Scientist: The binder covers an exposed strand and a neighbouring patch of loops and helices on dynein light chain from Cafeteria roenbergensis.

The target is: MSDTKRVRIGTAVVNISTMSPAMARQAVDLATKAVRNEFTEKEMAAAIKAGMKELHPADTWHCFVGRKFSCYVSYEDGKFIYFYLGQMGVVVFAS

The starting 86-residue minibinder is: GSIKIDDEDANNSELAVKYYRQRILSIIRKIRKFMKKNKLKDKKVDKKLDRYEKIAKSSNSEKELEKLLEKVEELVEEVRALVAAQ

The predicted pose of the binder on its target:
Amino acid sequence: MSDTKRVRIGTAVVNISTMSPAMARQAVDLATKAVRNEFTEKEMAAAIKAGMKELHPADTWHCFVGRKFSCYVSYEDGKFIYFYLGQMGVVVFAS
Amino acid sequence: GSIKIDDEDANNSELAVKYYRQRILSIIRKIRKFMKKNKLKDKKVDKKLDRYEKIAKSSNSEKELEKLLEKVEELVEEVRALVAAQ
Repeated sequence: MSDTKRVRIGTAVVNISTMSPAMARQAVDLATKAVRNEFTEKEMAAAIKAGMKELHPADTWHCFVGRKFSCYVSYEDGKFIYFYLGQMGVVVFAS
Repeated sequence: GSIKIDDEDANNSELAVKYYRQRILSIIRKIRKFMKKNKLKDKKVDKKLDRYEKIAKSSNSEKELEKLLEKVEELVEEVRALVAAQ
């Protein structure tokens, strides 16, 4: 048991991603901006969702931000990411 | 595709303490920035911010920090209301 490689995009630690590198970076950048600018996790989620809709208007986007959430979701192939910014979990996907 | 998300570290108290501390301190910084941007000066709010900040930096109690996060989030709404009223 020597190494566990972590996938990172900027300061985000990626748990799982089906996104292209470009789309994943968009999601992480939106989340980084939202975490800087918004007070609450609900407001952060709304900002990230709105940003993804602006970039990819043909898709219906969803976003979860926080800790201690459990969910089971259906998502469009190639349009799901789950990552951490510090201790904060962020899920972004299209359906 | 379909995927189940379950935060396996959610029950780790040490990680929970880090999470709450990070959230509280981040919100306090944003409240101070928001007050400065909107030229709101309120000594009662400043005293609360200073007190909450000291607790957030020193506490290792998950329950205490969880309650403090609730208080800090309530303070956000109080500050928003004060700005709207000026």

How do they meet?

Colleague: The binder's first strand pairs with the target strand around Cys71 to Tyr75, while its first and third helices gather around target Phe39. All structures and binding outcomes here are computed, with no experimental support.

Scientist: Suppose the binder takes Ile5 to Met in its strand and Ala10 to Leu in the following loop. Is that an upgrade?

Colleague: No, the prediction is more of a wash. Met5 fills the same hydrophobic pocket, around target Phe69, Phe80 and Tyr82, and Leu10 meets target Lys68 as alanine does. The starting design remains the parent.

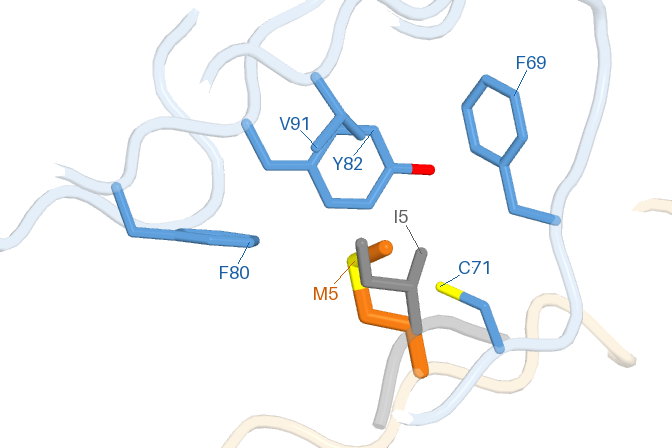
Ile5 to Met, old side chain gray and new orange, with target residues including Phe69, Phe80 and Tyr82 in blue. Each close-up shows one of several predicted models, with close polar atoms joined by dashes; a bond that most other predictions lack is treated as absent in the text.

Scientist: Do the strand mutations Ile3 to Val and Lys4 to Pro raise, lower or preserve binding?

Colleague: They are predicted to preserve it. The shorter valine loses target Ile16 but keeps Tyr75, Phe80 and the backbone bond to Val73. Proline still rests against target Tyr72.

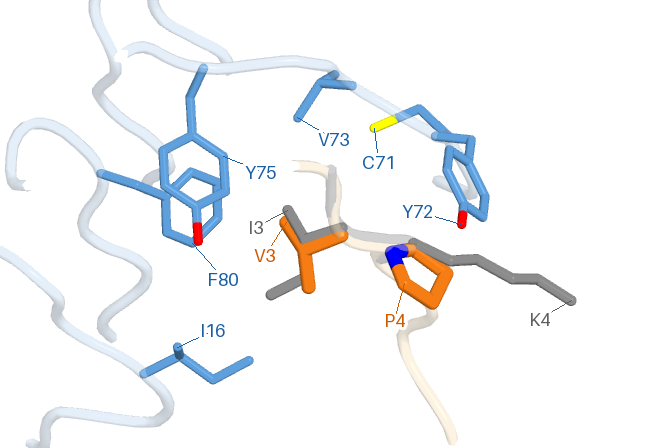
Ile3 to Val and Lys4 to Pro, with target Ile16, Tyr72, Tyr75 and Phe80.

Scientist: Is a variant with Ile3 to Leu and, in helix three, Arg80 to Gln stronger?

Colleague: No, it is modelled as weaker. Leucine keeps isoleucine's contacts, so the likelier cost is neutral Gln80, which loses the salt bridge to target Glu43 and only grazes Phe39.

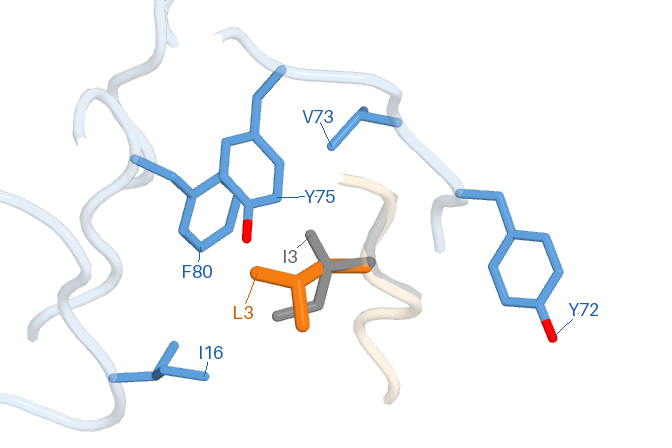
Ile3 to Leu, with target Ile16, Tyr75 and Phe80.

Scientist: Imagine Ala16 to Gln and Arg23 to Met, both in helix one. How does affinity compare?

Colleague: Predicted affinity is higher, and this becomes the parent. Gln16 reaches target Lys68, and binder Asp7 gains a salt bridge to target Arg67. Met23 trades arginine's polar bonds to target Phe39 and Glu41 for hydrophobic contact with Met44. Either mutation could be responsible.

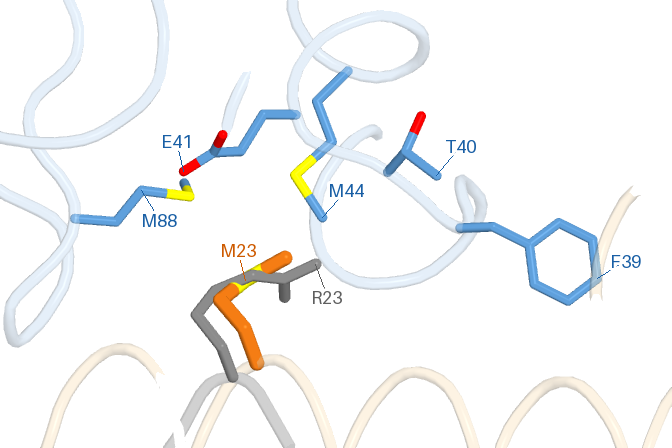
Arg23 to Met, with target Phe39, Glu41 and Met44.

Scientist: Would Asp6 to Gly in the strand, with Gln16 to Ala, be an upgrade?

Colleague: No, a predicted downgrade. Glycine loses the hydrogen bond to target Ser70, and alanine meets target Arg67 instead of Lys68. Binder Asp7 also loses its bonds to that loop, perhaps because glycine loosens the strand's end.

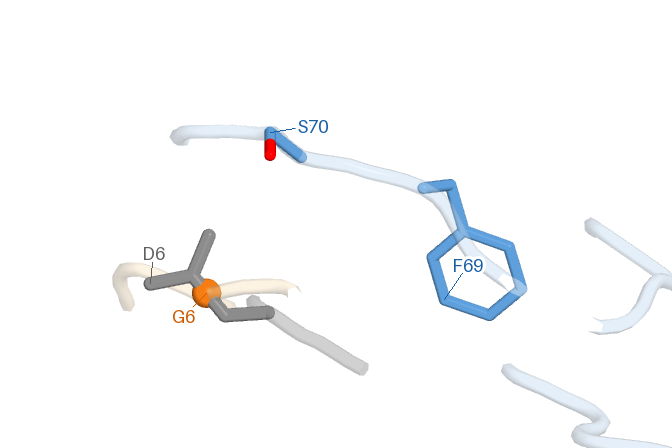
Asp6 to Gly, with target Phe69 and Ser70.

Scientist: What do Ile5 to Met and, in helix three, Glu73 to Thr do to binding?

Colleague: They lower it sharply in the model. Met5 loses target Phe69, and Thr73 hardly reaches target Thr40, where glutamate rests. Both losses may matter.

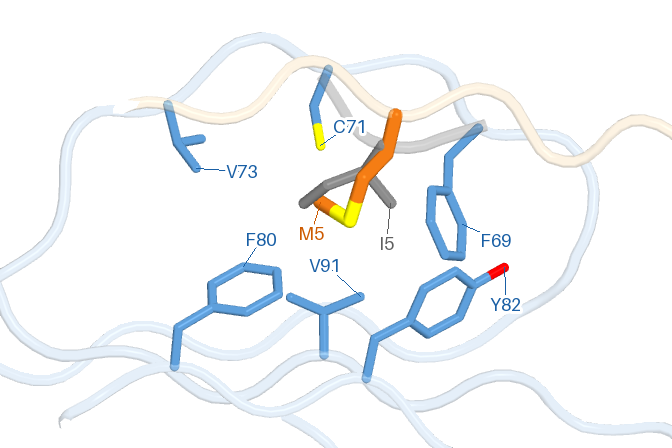
Ile5 to Met, with target Phe69, Phe80 and Tyr82.

Scientist: Does Lys4 to Phe, with Lys18 to Arg in helix one, make a stronger binder?

Colleague: Yes, stronger by prediction, and both carry forward. Phe4 lies on target Tyr72 as lysine does, plausibly making a better partner for its ring. Arg18 brushes target Gln87, whereas Lys18 has no lasting contact. Their effects aren't separated.

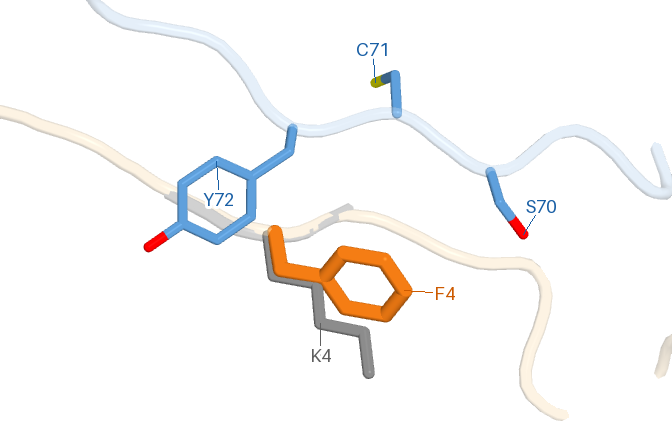
Lys4 to Phe, with target Ser70 and Tyr72.

Scientist: Picture the parent with Tyr20 to Ile in helix one and Arg80 to Lys. Where does affinity land?

Colleague: Computed affinity is higher, giving a new parent. Lys80 keeps target Phe39 and the Glu43 salt bridge, while Ile20 gives up a faint touch on target Lys68. The benefit may be indirect: binder Glu66 now pairs with that lysine, and binder Met23 meets target Glu41.

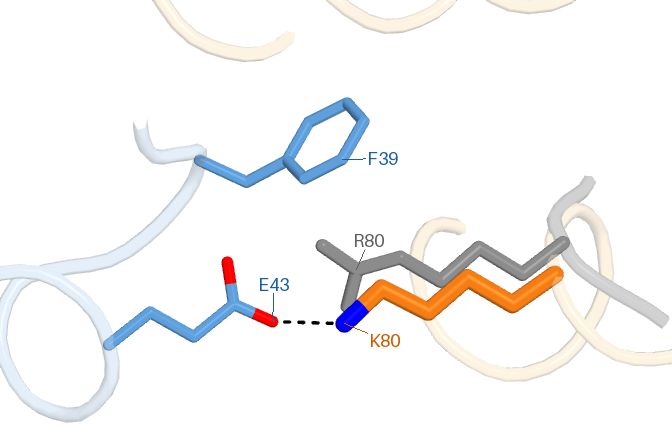
Arg80 to Lys, with target Phe39 and Glu43.

Scientist: Suppose helix one takes Gln16 to Ala and Lys30 to Arg. An upgrade?

Colleague: No, a large predicted downgrade. Alanine loses target Lys68. Arg30 retains lysine's contact with target Phe39 and its hydrogen bonds to the Val35 and Glu38 backbone, so the contacts hardly explain so large a drop.

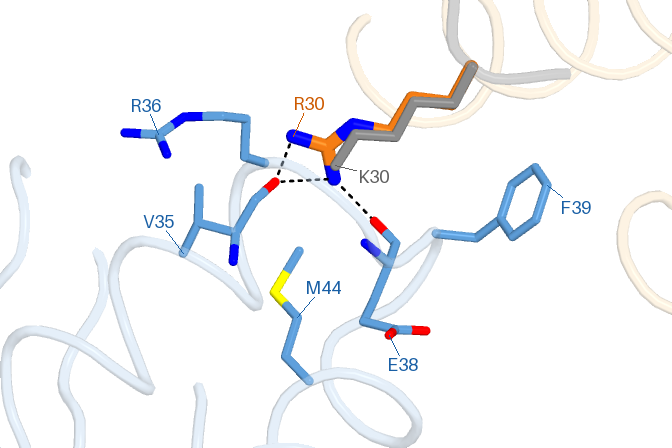
Lys30 to Arg, with target Val35, Glu38 and Phe39.

Scientist: Do Gln16 to Leu and Lys30 to Ile raise, lower or preserve binding?

Colleague: They greatly lower predicted binding, and the binder can't be placed reliably. The new contacts are therefore unknown, though isoleucine's side chain cannot donate lysine's hydrogen bonds to the target backbone.

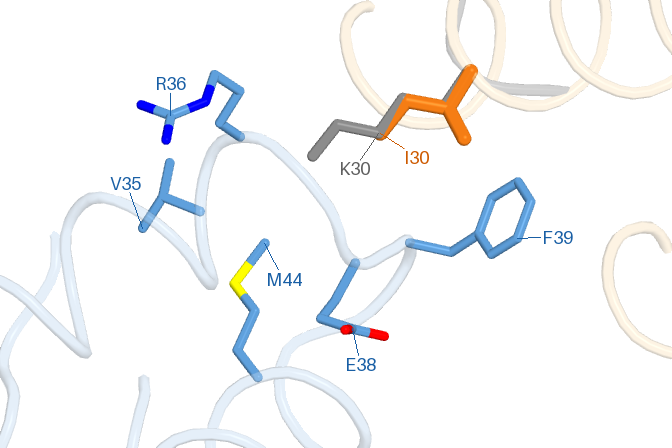
Lys30 to Ile, overlaid on the parent's pose, with target Val35, Glu38 and Phe39.

Scientist: Is the binder stronger with Glu62 to Ser and Glu73 to Asp in helix three?

Colleague: No, it is expected to be weaker. Asp73 keeps target Thr40 and avoids the like charge of Glu41, but Ser62 loses a salt bridge to target Lys68, which may outweigh that relief.

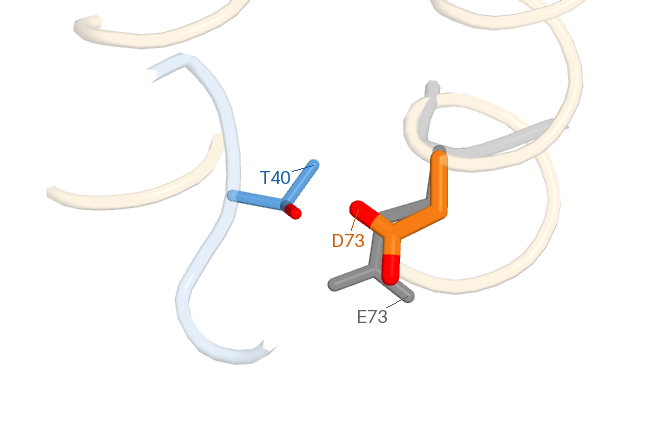
Glu73 to Asp, with target Thr40.

Scientist: Imagine Tyr19 to His in helix one, with Glu62 to Gln. How does affinity compare?

Colleague: It is predicted to be far lower. His19 keeps the hydrogen bond to target Glu41 and contact with Arg67, but the smaller ring loses Gly66, Gln87 and Met88. Uncharged Gln62 also forfeits the bridge to target Lys68.

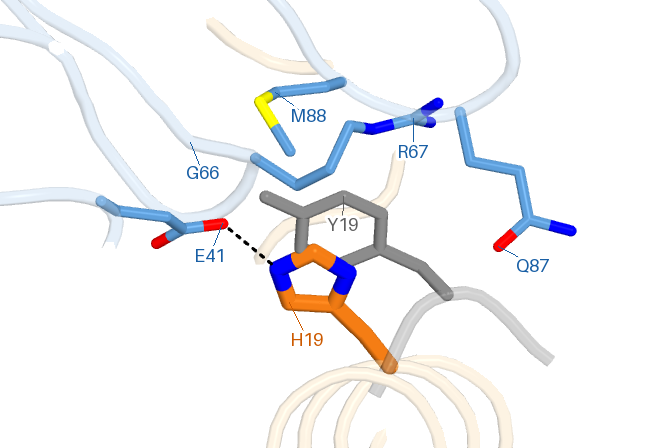
Tyr19 to His, with target Glu41, Arg67, Gln87 and Met88.

Scientist: Would Ile3 to Leu with Ile5 to Met be an upgrade?

Colleague: No, a modelled downgrade. Backbone pairing survives, but Leu3 loses target Ile16, and Met5 exchanges target Phe69 for Val91. Beta-branched side chains may suit this strand better.

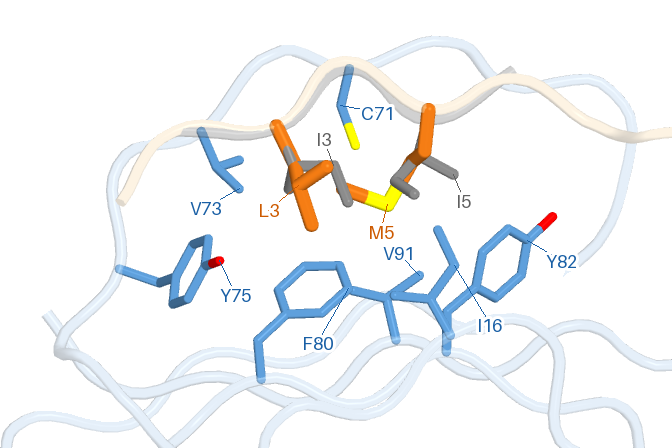
Ile3 to Leu and Ile5 to Met, with target Ile16, Phe69, Phe80 and Val91.

Scientist: Which way does binding go with Asp6 to Met and Tyr19 to Phe?

Colleague: Down, by prediction. Met6 touches target Ser70 without aspartate's hydrogen bond. Phe19 keeps most of tyrosine's packing but lacks the hydroxyl that bonds to target Glu41. Either polar loss could account for it.

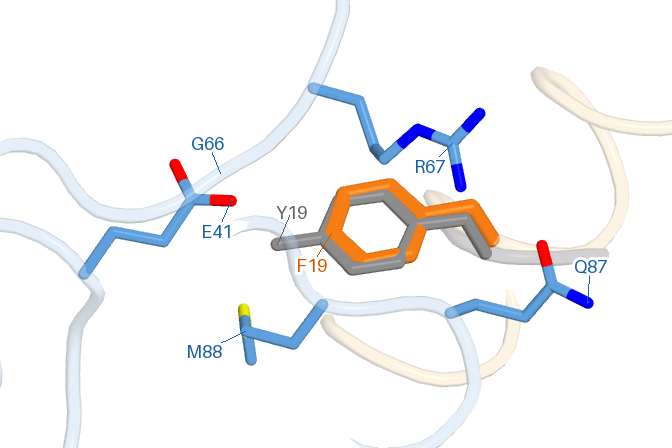
Tyr19 to Phe, with target Glu41, Arg67, Gln87 and Met88.

Scientist: Is a variant with Leu15 to Arg and Ile31 to Thr, both in helix one, stronger?

Colleague: No, weaker in the model. The smaller, polar Thr31 largely lets go of target Phe39, a plausible cost. Position 15 only skims the target either way, though binder Glu66 also loses its bridge to target Lys68.

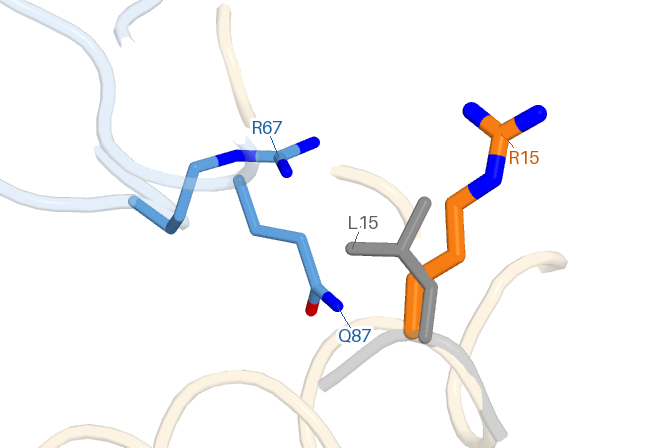
Leu15 to Arg, with target Arg67 and Gln87.

Scientist: With only Phe4 to Leu and Arg18 to Ser, how does affinity compare with the parent's?

Colleague: Predicted affinity is comparable, so the parent stays. Leu4 loses target Ser70 but still covers Tyr72, suggesting that an aromatic ring isn't essential. Ser18 turns a glancing contact with target Gln87 into a hydrogen bond.

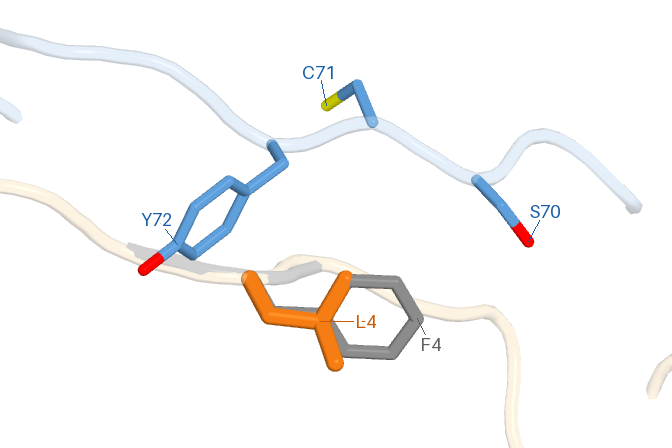
Phe4 to Leu, with target Ser70 and Tyr72.

Scientist: Suppose the strand takes Phe4 to Pro and Ile5 to Val. Is that step an upgrade?

Colleague: No, a predicted wash. Proline loses target Ser70 but keeps Tyr72. Valine, beta-branched like isoleucine, retains the pocket contacts and the backbone bond to target Cys71.

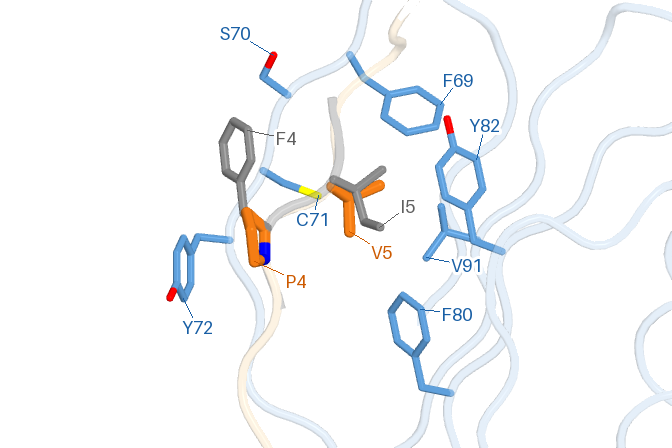
Phe4 to Pro and Ile5 to Val, with target Phe69, Tyr72, Phe80 and Tyr82.

Scientist: Do Ile5 to Met and Lys80 to Tyr raise, lower or preserve binding?

Colleague: They lower computed binding steeply. Met5 shifts from target Phe69 to Val73 and Val91. Tyr80 stays on target Phe39 but replaces the Glu43 salt bridge with a hydrogen bond. Pocket fit and lost charge may both contribute.

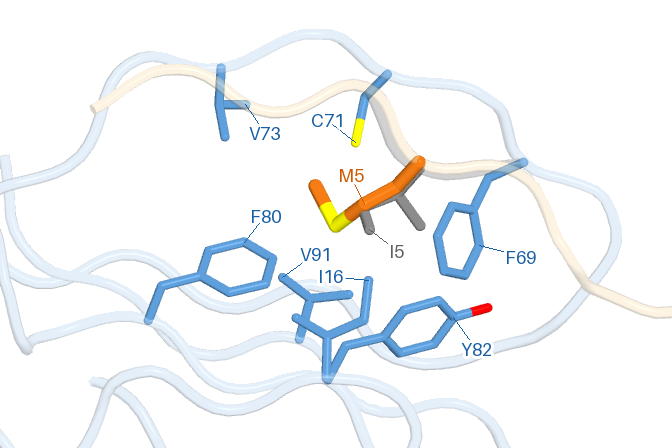
Ile5 to Met, with target Phe69, Val73, Phe80 and Val91.

Scientist: Which design comes out best overall?

Colleague: The parent from step eight, predicted to bind far better than the start. It carries Lys4 to Phe, Ala16 to Gln, Lys18 to Arg, Tyr20 to Ile, Arg23 to Met and Arg80 to Lys.

Its sequence is: GSIFIDDEDANNSELQVRYIRQMILSIIRKIRKFMKKNKLKDKKVDKKLDRYEKIAKSSNSEKELEKLLEKVEELVEEVKALVAAQ

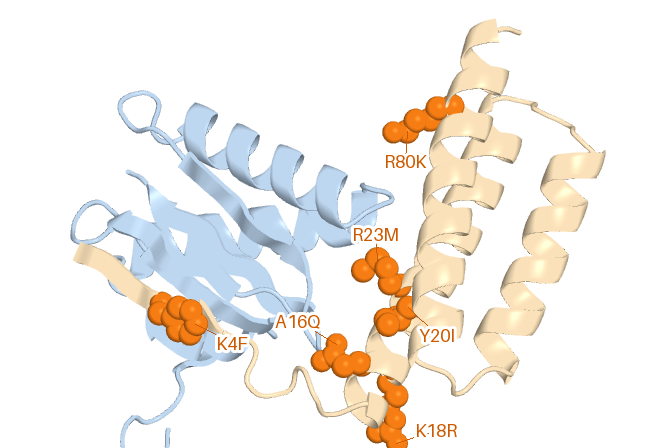
The final complex, target pale blue and binder pale orange, with side chains changed from the start as orange spheres.

Scientist: So what does this target want from a binder?

Colleague: The mutations come in pairs, so individual preferences are inferences. The predictions favor a paired strand with beta-branched hydrophobic residues at binder positions 3 and 5, a nonpolar residue at 4 over target Tyr72, and Asp6 bonding to target Ser70. The target's basic Arg67 and Lys68 suit binder Asp7, Glu62 and Glu66, with Gln16 alongside.

On the helices, they favor Tyr19 for both ring and hydroxyl, Met23 beside target Glu41, Lys30 against the target backbone, hydrophobic Ile31, Phe34 and Val76 around target Phe39, and a positive charge at 80 facing target Glu43. They weigh against neutralizing binder position 62 or 80, shortening Glu73, or replacing Gln16, Tyr19 or Lys30. Methionine at 5 is also risky: every variant in which it loses target Phe69 is predicted to bind worse.